Side-chain swaps in a minibinder against a leaf beetle MSP domain

The target is an MSP domain-containing protein from Chrysomelidae: MSLSIKKIPVFVFPNSLKFYLASKTTHKQLLTLYNPYDFPVRFKVLCTAPNKYAVIDPEGSIGPRMLVDIVIRHTMPIPANCNVTDKFRISMQDHTTKQVIKNTSFYPCVTKIHS

The starting design is a 66-residue minibinder: MKTYTLNLRDKDGNEVTVIATEVEFAQGRKLFPLEINRPGEPPMYRVMAQRSIAAVERAARRLLQQ

Predicted structure:
């Protein structure tokens, strides 16, 4: 069955993450996922650089009209990893039917140099 | 799209500026992406789902007391 659920936005905030080598408070940040639907949604958060970032609870479900906060921790904040753009993919699907609601989204992640 | 500036304080009395952007969703619910600014620090980001900016301010005050 084809449901008309295309074009309903599923939100990911913020639209990019910046980690600062000298600012340890930035080494642990939140990514917020919002489910605007009236049914539960399953999500997966995948990282192209798993040796640099840990995603806490990278899979789960979001209840109808609810938010979840995903903790992302920079596990290798060294000068060699600065000024490199890494990517996260976020997929969402109907929890019950497994129908994909949103294709993989690229979410840029940048580690910045301090002085 | 409406943006609000909240001038709040954390548990230690430090000034915190919260910039909230009102985004309307279907059925009258609103999301408020927050940019939380402390002097000398990079911004932090949160999102709240609330019915009004007054509810956002109350929730932000609680968040800052943690």

The site lies mainly on the target's strands, where aromatic F11, F13 and Y34 form a largely nonpolar surface with L30 and T32, and it extends to Y20, S23 and T26. The binder covers it with strands 3, 4 and 5 and a loop. All structures and changes in binding described here are computed, not measured. Each mutant adds one swap to the running best, and the swap is carried forward only where stated.

The first mutant, A49M, lengthens a strand 5 alanine that only grazes target L67. Carrying A49M, the modelled complex appears more stable than the start, and this becomes the running best. The pose shifts, and the methionine lies against target Y34, M66 and L67, probably filling nonpolar space that alanine leaves empty.

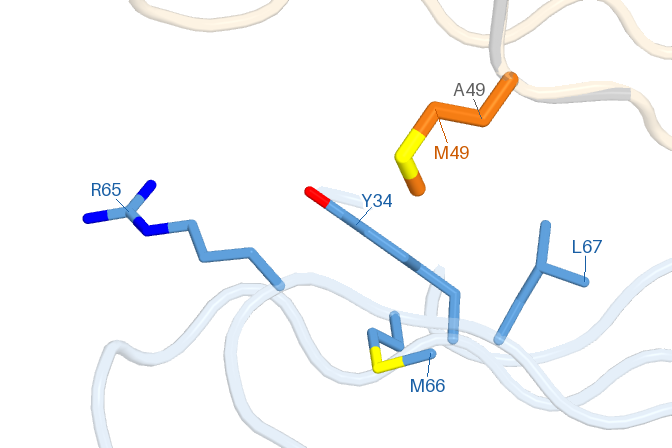
A49M with target Y34, R65, M66 and L67, showing the old side chain in gray, the new in orange and target residues in blue. Throughout, dashed lines are the polar contacts of just the one model drawn; a bond that most other predictions lack is treated as absent in the text.

R46A shortens a strand 5 arginine that rests on target L30. Against the running best, it is predicted to make a far poorer binder. No reliable pose emerges, so it is unclear whether the loss of length or of charge is responsible.

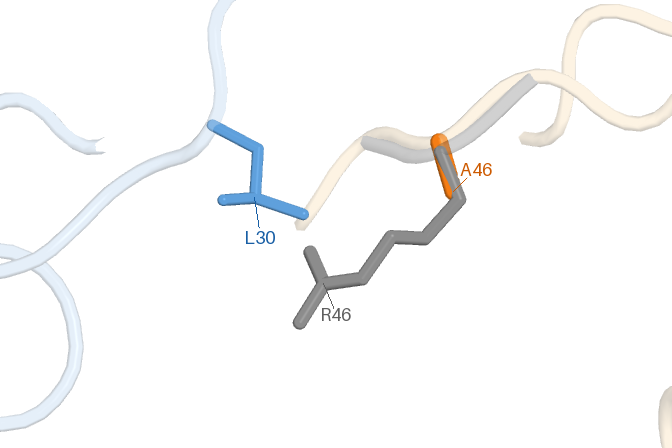
R46A laid onto the earlier design's pose, with target L30.

R29I replaces a strand 4 arginine at the fringe of target R65. The result is a tighter predicted binder than the running best, and the swap is kept. Isoleucine settles against R65, while binder F25 picks up target F11 and binder V47 loses target L67. Removing a positive charge beside another plausibly helps.

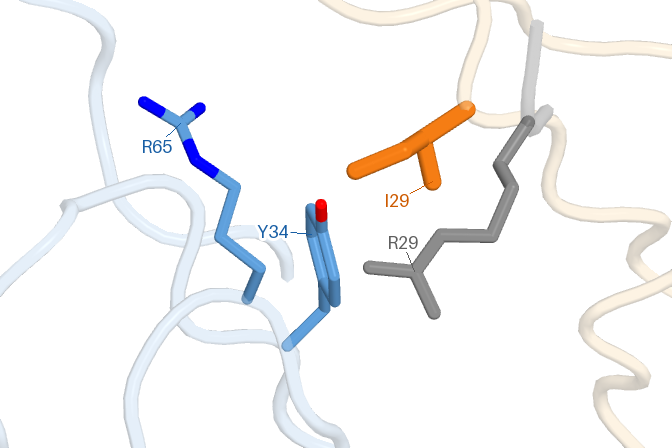
R29I with target Y34 and R65.

R46L puts leucine in place of the arginine lying on target L30. With this swap, the modelled complex appears much less stable than the running best. The binder cannot be placed with confidence, which suggests that a nonpolar side chain alone is not enough here.

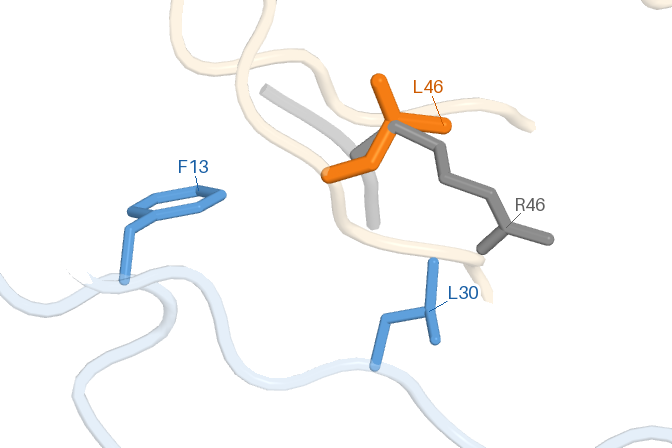
R46L laid onto the earlier design's pose, with target F13 and L30.

V47A trims a strand 5 valine that contacts target F13 and T32. It is predicted to leave the binder poorer than the running best. Alanine keeps T32 but appears too short to reach F13, and binder I29 also comes away from target R65.

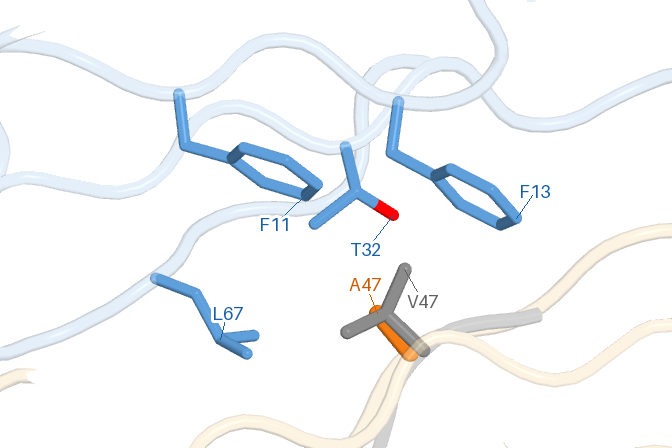
V47A with target F11, F13, T32 and L67.

A26P changes a strand 3 alanine that just brushes target R65. The mutant is expected to bind more tightly than the running best and takes its place. Proline meets target I8, and its ring may also steady the local backbone.

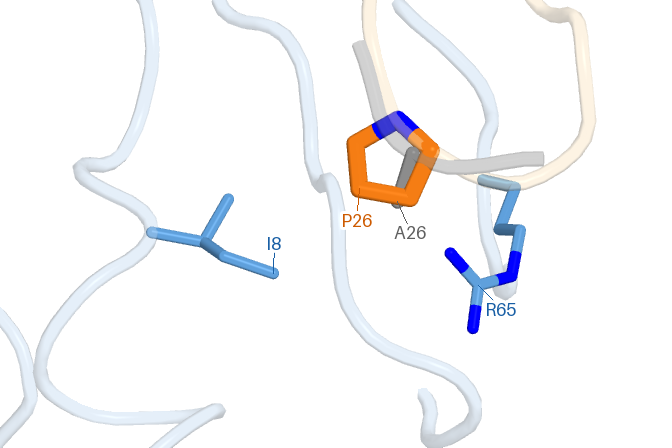
A26P with target I8 and R65.

P42N alters the loop proline nestled among target Y20, S23, T26 and S115. Carrying it, the modelled complex appears far less stable than the running best. Asparagine keeps Y20 and T26 and hydrogen-bonds to S23, but loses the packing against both serines. The new bond seems a poor substitute for proline's shape and rigidity.

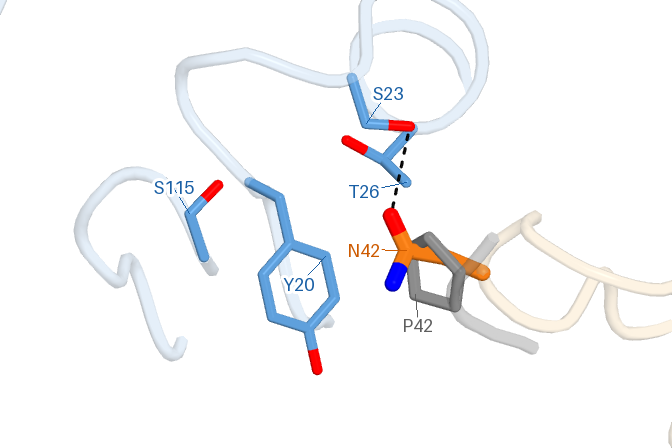
P42N with target Y20, S23, T26 and S115.

L34I moves the branch point of a strand 4 leucine that hardly reaches target F13. Against the running best, predicted binding is about unchanged, and leucine stays. Isoleucine is equally peripheral, and a new hydrogen bond from binder Q27 to target R65 brings no evident benefit.

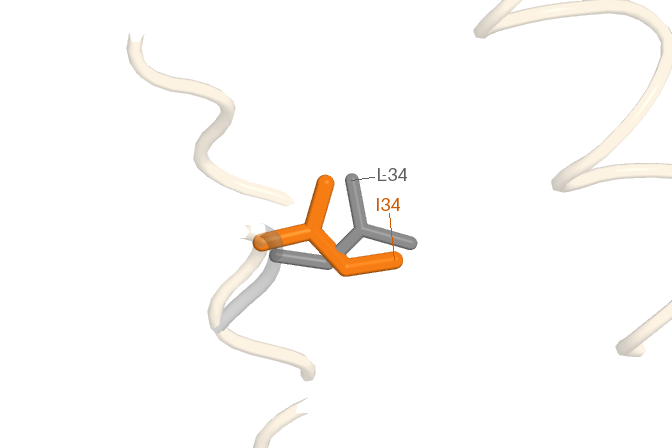
L34I, with no target residue near enough to be drawn.

L31R puts a charged side chain where a strand 4 leucine sits on target F11 and Y34. The result is a far looser predicted binder than the running best. There is no dependable pose to inspect, but burying a charge against these rings is likely to be costly.

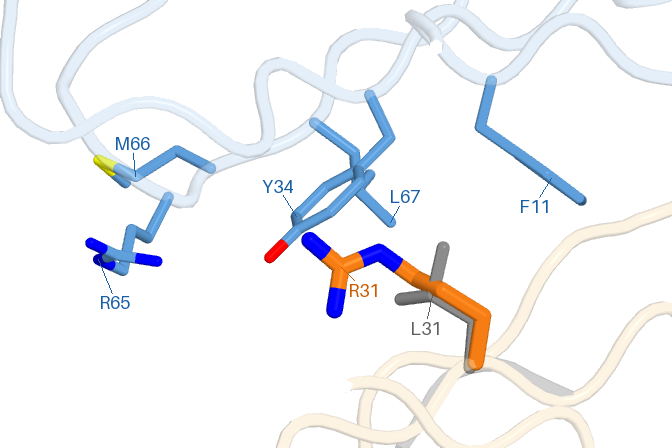
L31R laid onto the earlier design's pose, with target F11, Y34, R65, M66 and L67.

L31F exchanges the same leucine, on target F11 and Y34, for an aromatic residue. With L31F, the modelled complex appears much less stable than the running best. Phenylalanine touches target Y34 and L67 but not F11, which binder P33 also loses. The position seems to need leucine's shape as well as its nonpolar character.

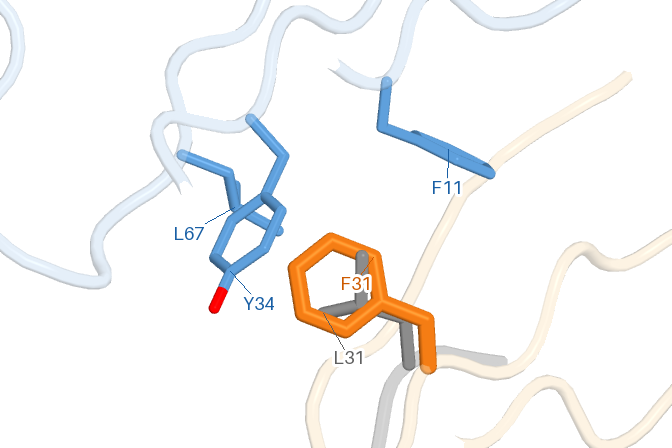
L31F with target F11, Y34 and L67.

Y45F removes the hydroxyl from a strand 5 tyrosine lying against target F13 and P14. It is predicted to leave binding about level with the running best, and tyrosine stays. Phenylalanine keeps both contacts, so the hydroxyl probably contributes little.

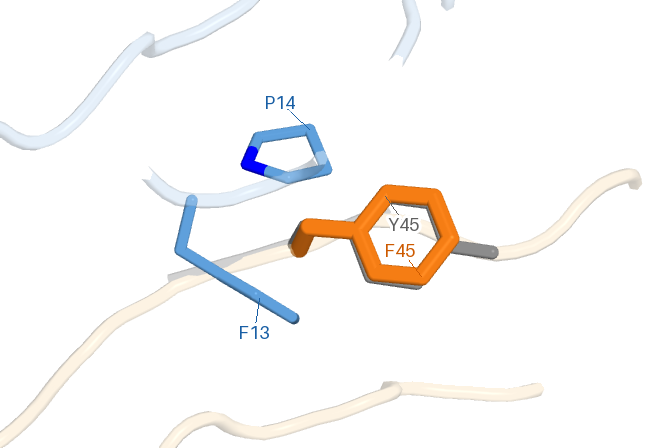
Y45F with target F13 and P14.

Q27D places an acid where a loop glutamine leans on target R65. The mutant is expected to bind about as tightly as the running best and is not carried forward. Aspartate keeps the contact and adds a salt bridge to R65, whose benefit may be offset by the cost of stripping water from the charges.

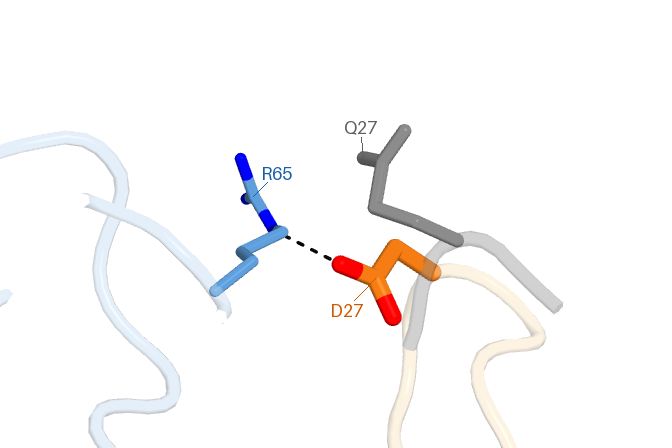
Q27D with target R65.

R46K exchanges the arginine on target L30 for another positively charged residue. Carrying lysine, the modelled complex appears less stable than the running best. Lysine leaves L30 and forms a salt bridge with target D69, while binder M44 gains target T26. The loss is milder than with alanine or leucine, suggesting that charge helps and that arginine's reach or flat end group adds something more.

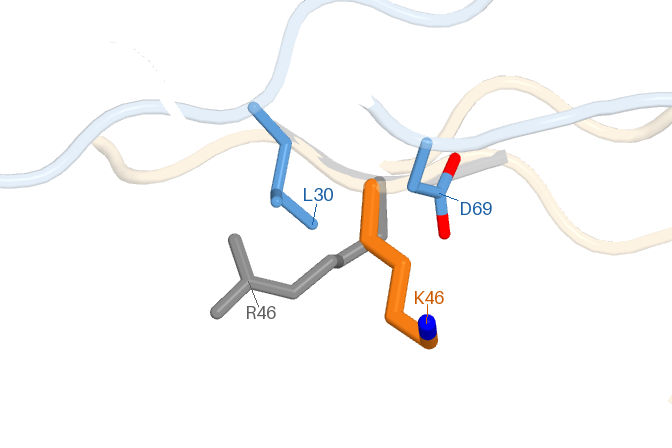
R46K with target L30 and D69.

Y45I substitutes a branched aliphatic side chain for the tyrosine on target F13 and P14. Against the running best, it is predicted to give a poorer binder. Isoleucine holds only P14, and binder P33 and V47 lose target F11, although binder I29 gains target Y34. Taken with Y45F, this points to the ring as the useful part.

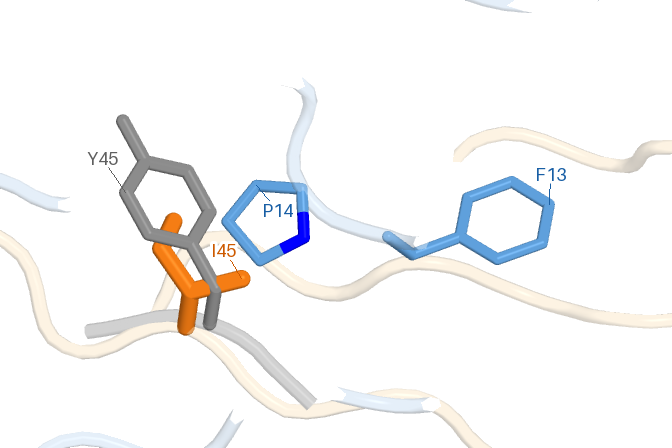
Y45I with target F13 and P14.

F25L changes the strand 3 phenylalanine that spans target I8, F11, Y34 and P36. The resulting binder is predicted to be far looser than the running best. Leucine retains only Y34, binder I29 loses target R65, and binder V47 loses target F11. The broad ring probably both covers this patch and helps seat the other strands.

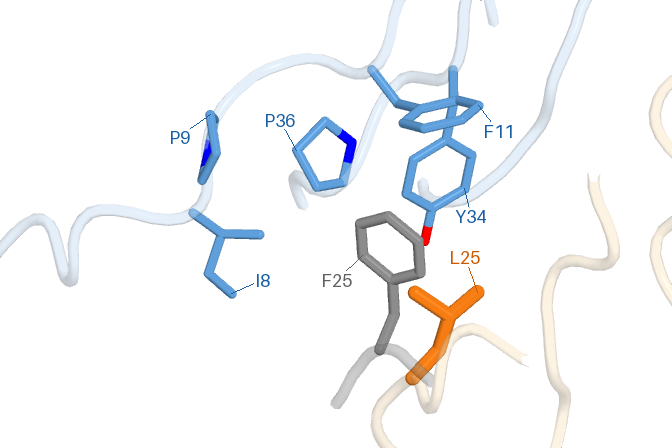
F25L with target I8, P9, F11, Y34 and P36.

P42H puts histidine in place of the proline that contacts target Y20, S23, T26 and S115. With it, the modelled complex appears less stable than the running best. Like asparagine, histidine keeps Y20 and T26 but no longer packs against the serines, again suggesting that the compact proline fits better. The contacts do not explain why histidine costs less.

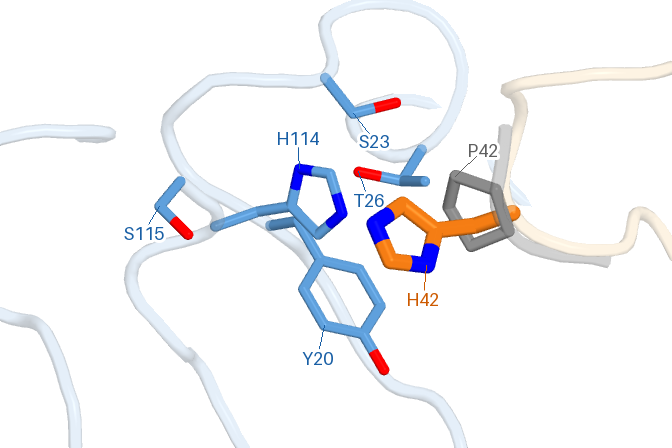
P42H with target Y20, S23, T26, H114 and S115.

V47Y enlarges the valine that now sits against target F11, F13 and T32. Against the running best, it is predicted to make a much poorer binder. No trustworthy pose is found; tyrosine is probably too bulky for the space that valine fills.

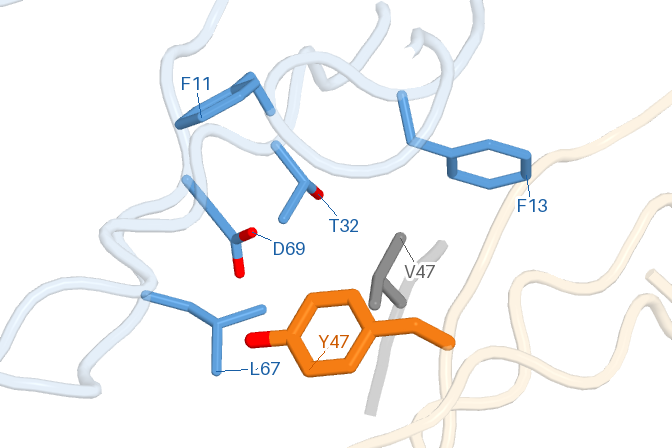
V47Y laid onto the earlier design's pose, with target F11, F13, T32, L67 and D69.

The best design overall carries A49M, R29I and A26P. Its modelled interface is confident, and it is predicted to bind far better than the start.

Its sequence is: MKTYTLNLRDKDGNEVTVIATEVEFPQGIKLFPLEINRPGEPPMYRVMMQRSIAAVERAARRLLQQ

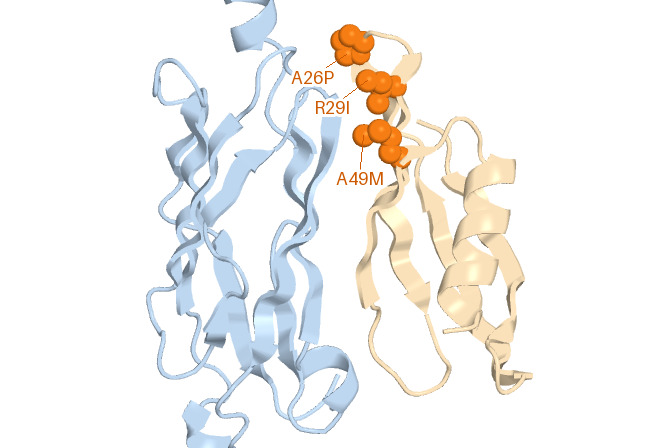
The whole final complex, with the target in pale blue, the binder in pale orange and the side chains that differ from the start as orange spheres.

The predictions favor a binder that covers target F11, F13 and Y34 with closely fitted nonpolar side chains. On the binder, that means a broad ring at 25, leucine at 31, valine at 47 and either tyrosine or phenylalanine at 45, with the unvaried P33 also in contact. Around this core, they favor methionine at 49 reaching target Y34 and L67, isoleucine at 29 beside target R65, and proline at 26 against target I8. Binder P42 in the loop and R46 over target L30 outrank every replacement tried.

The changes to avoid on the binder are shrinking 25 or 47, putting an aromatic ring at 31 or 47, placing a positive charge at 31, removing the ring at 45, and replacing P42 or R46. No mutant that gains a hydrogen bond or salt bridge improves predicted binding, so at this site the predictions favor shape fit over added polar contacts.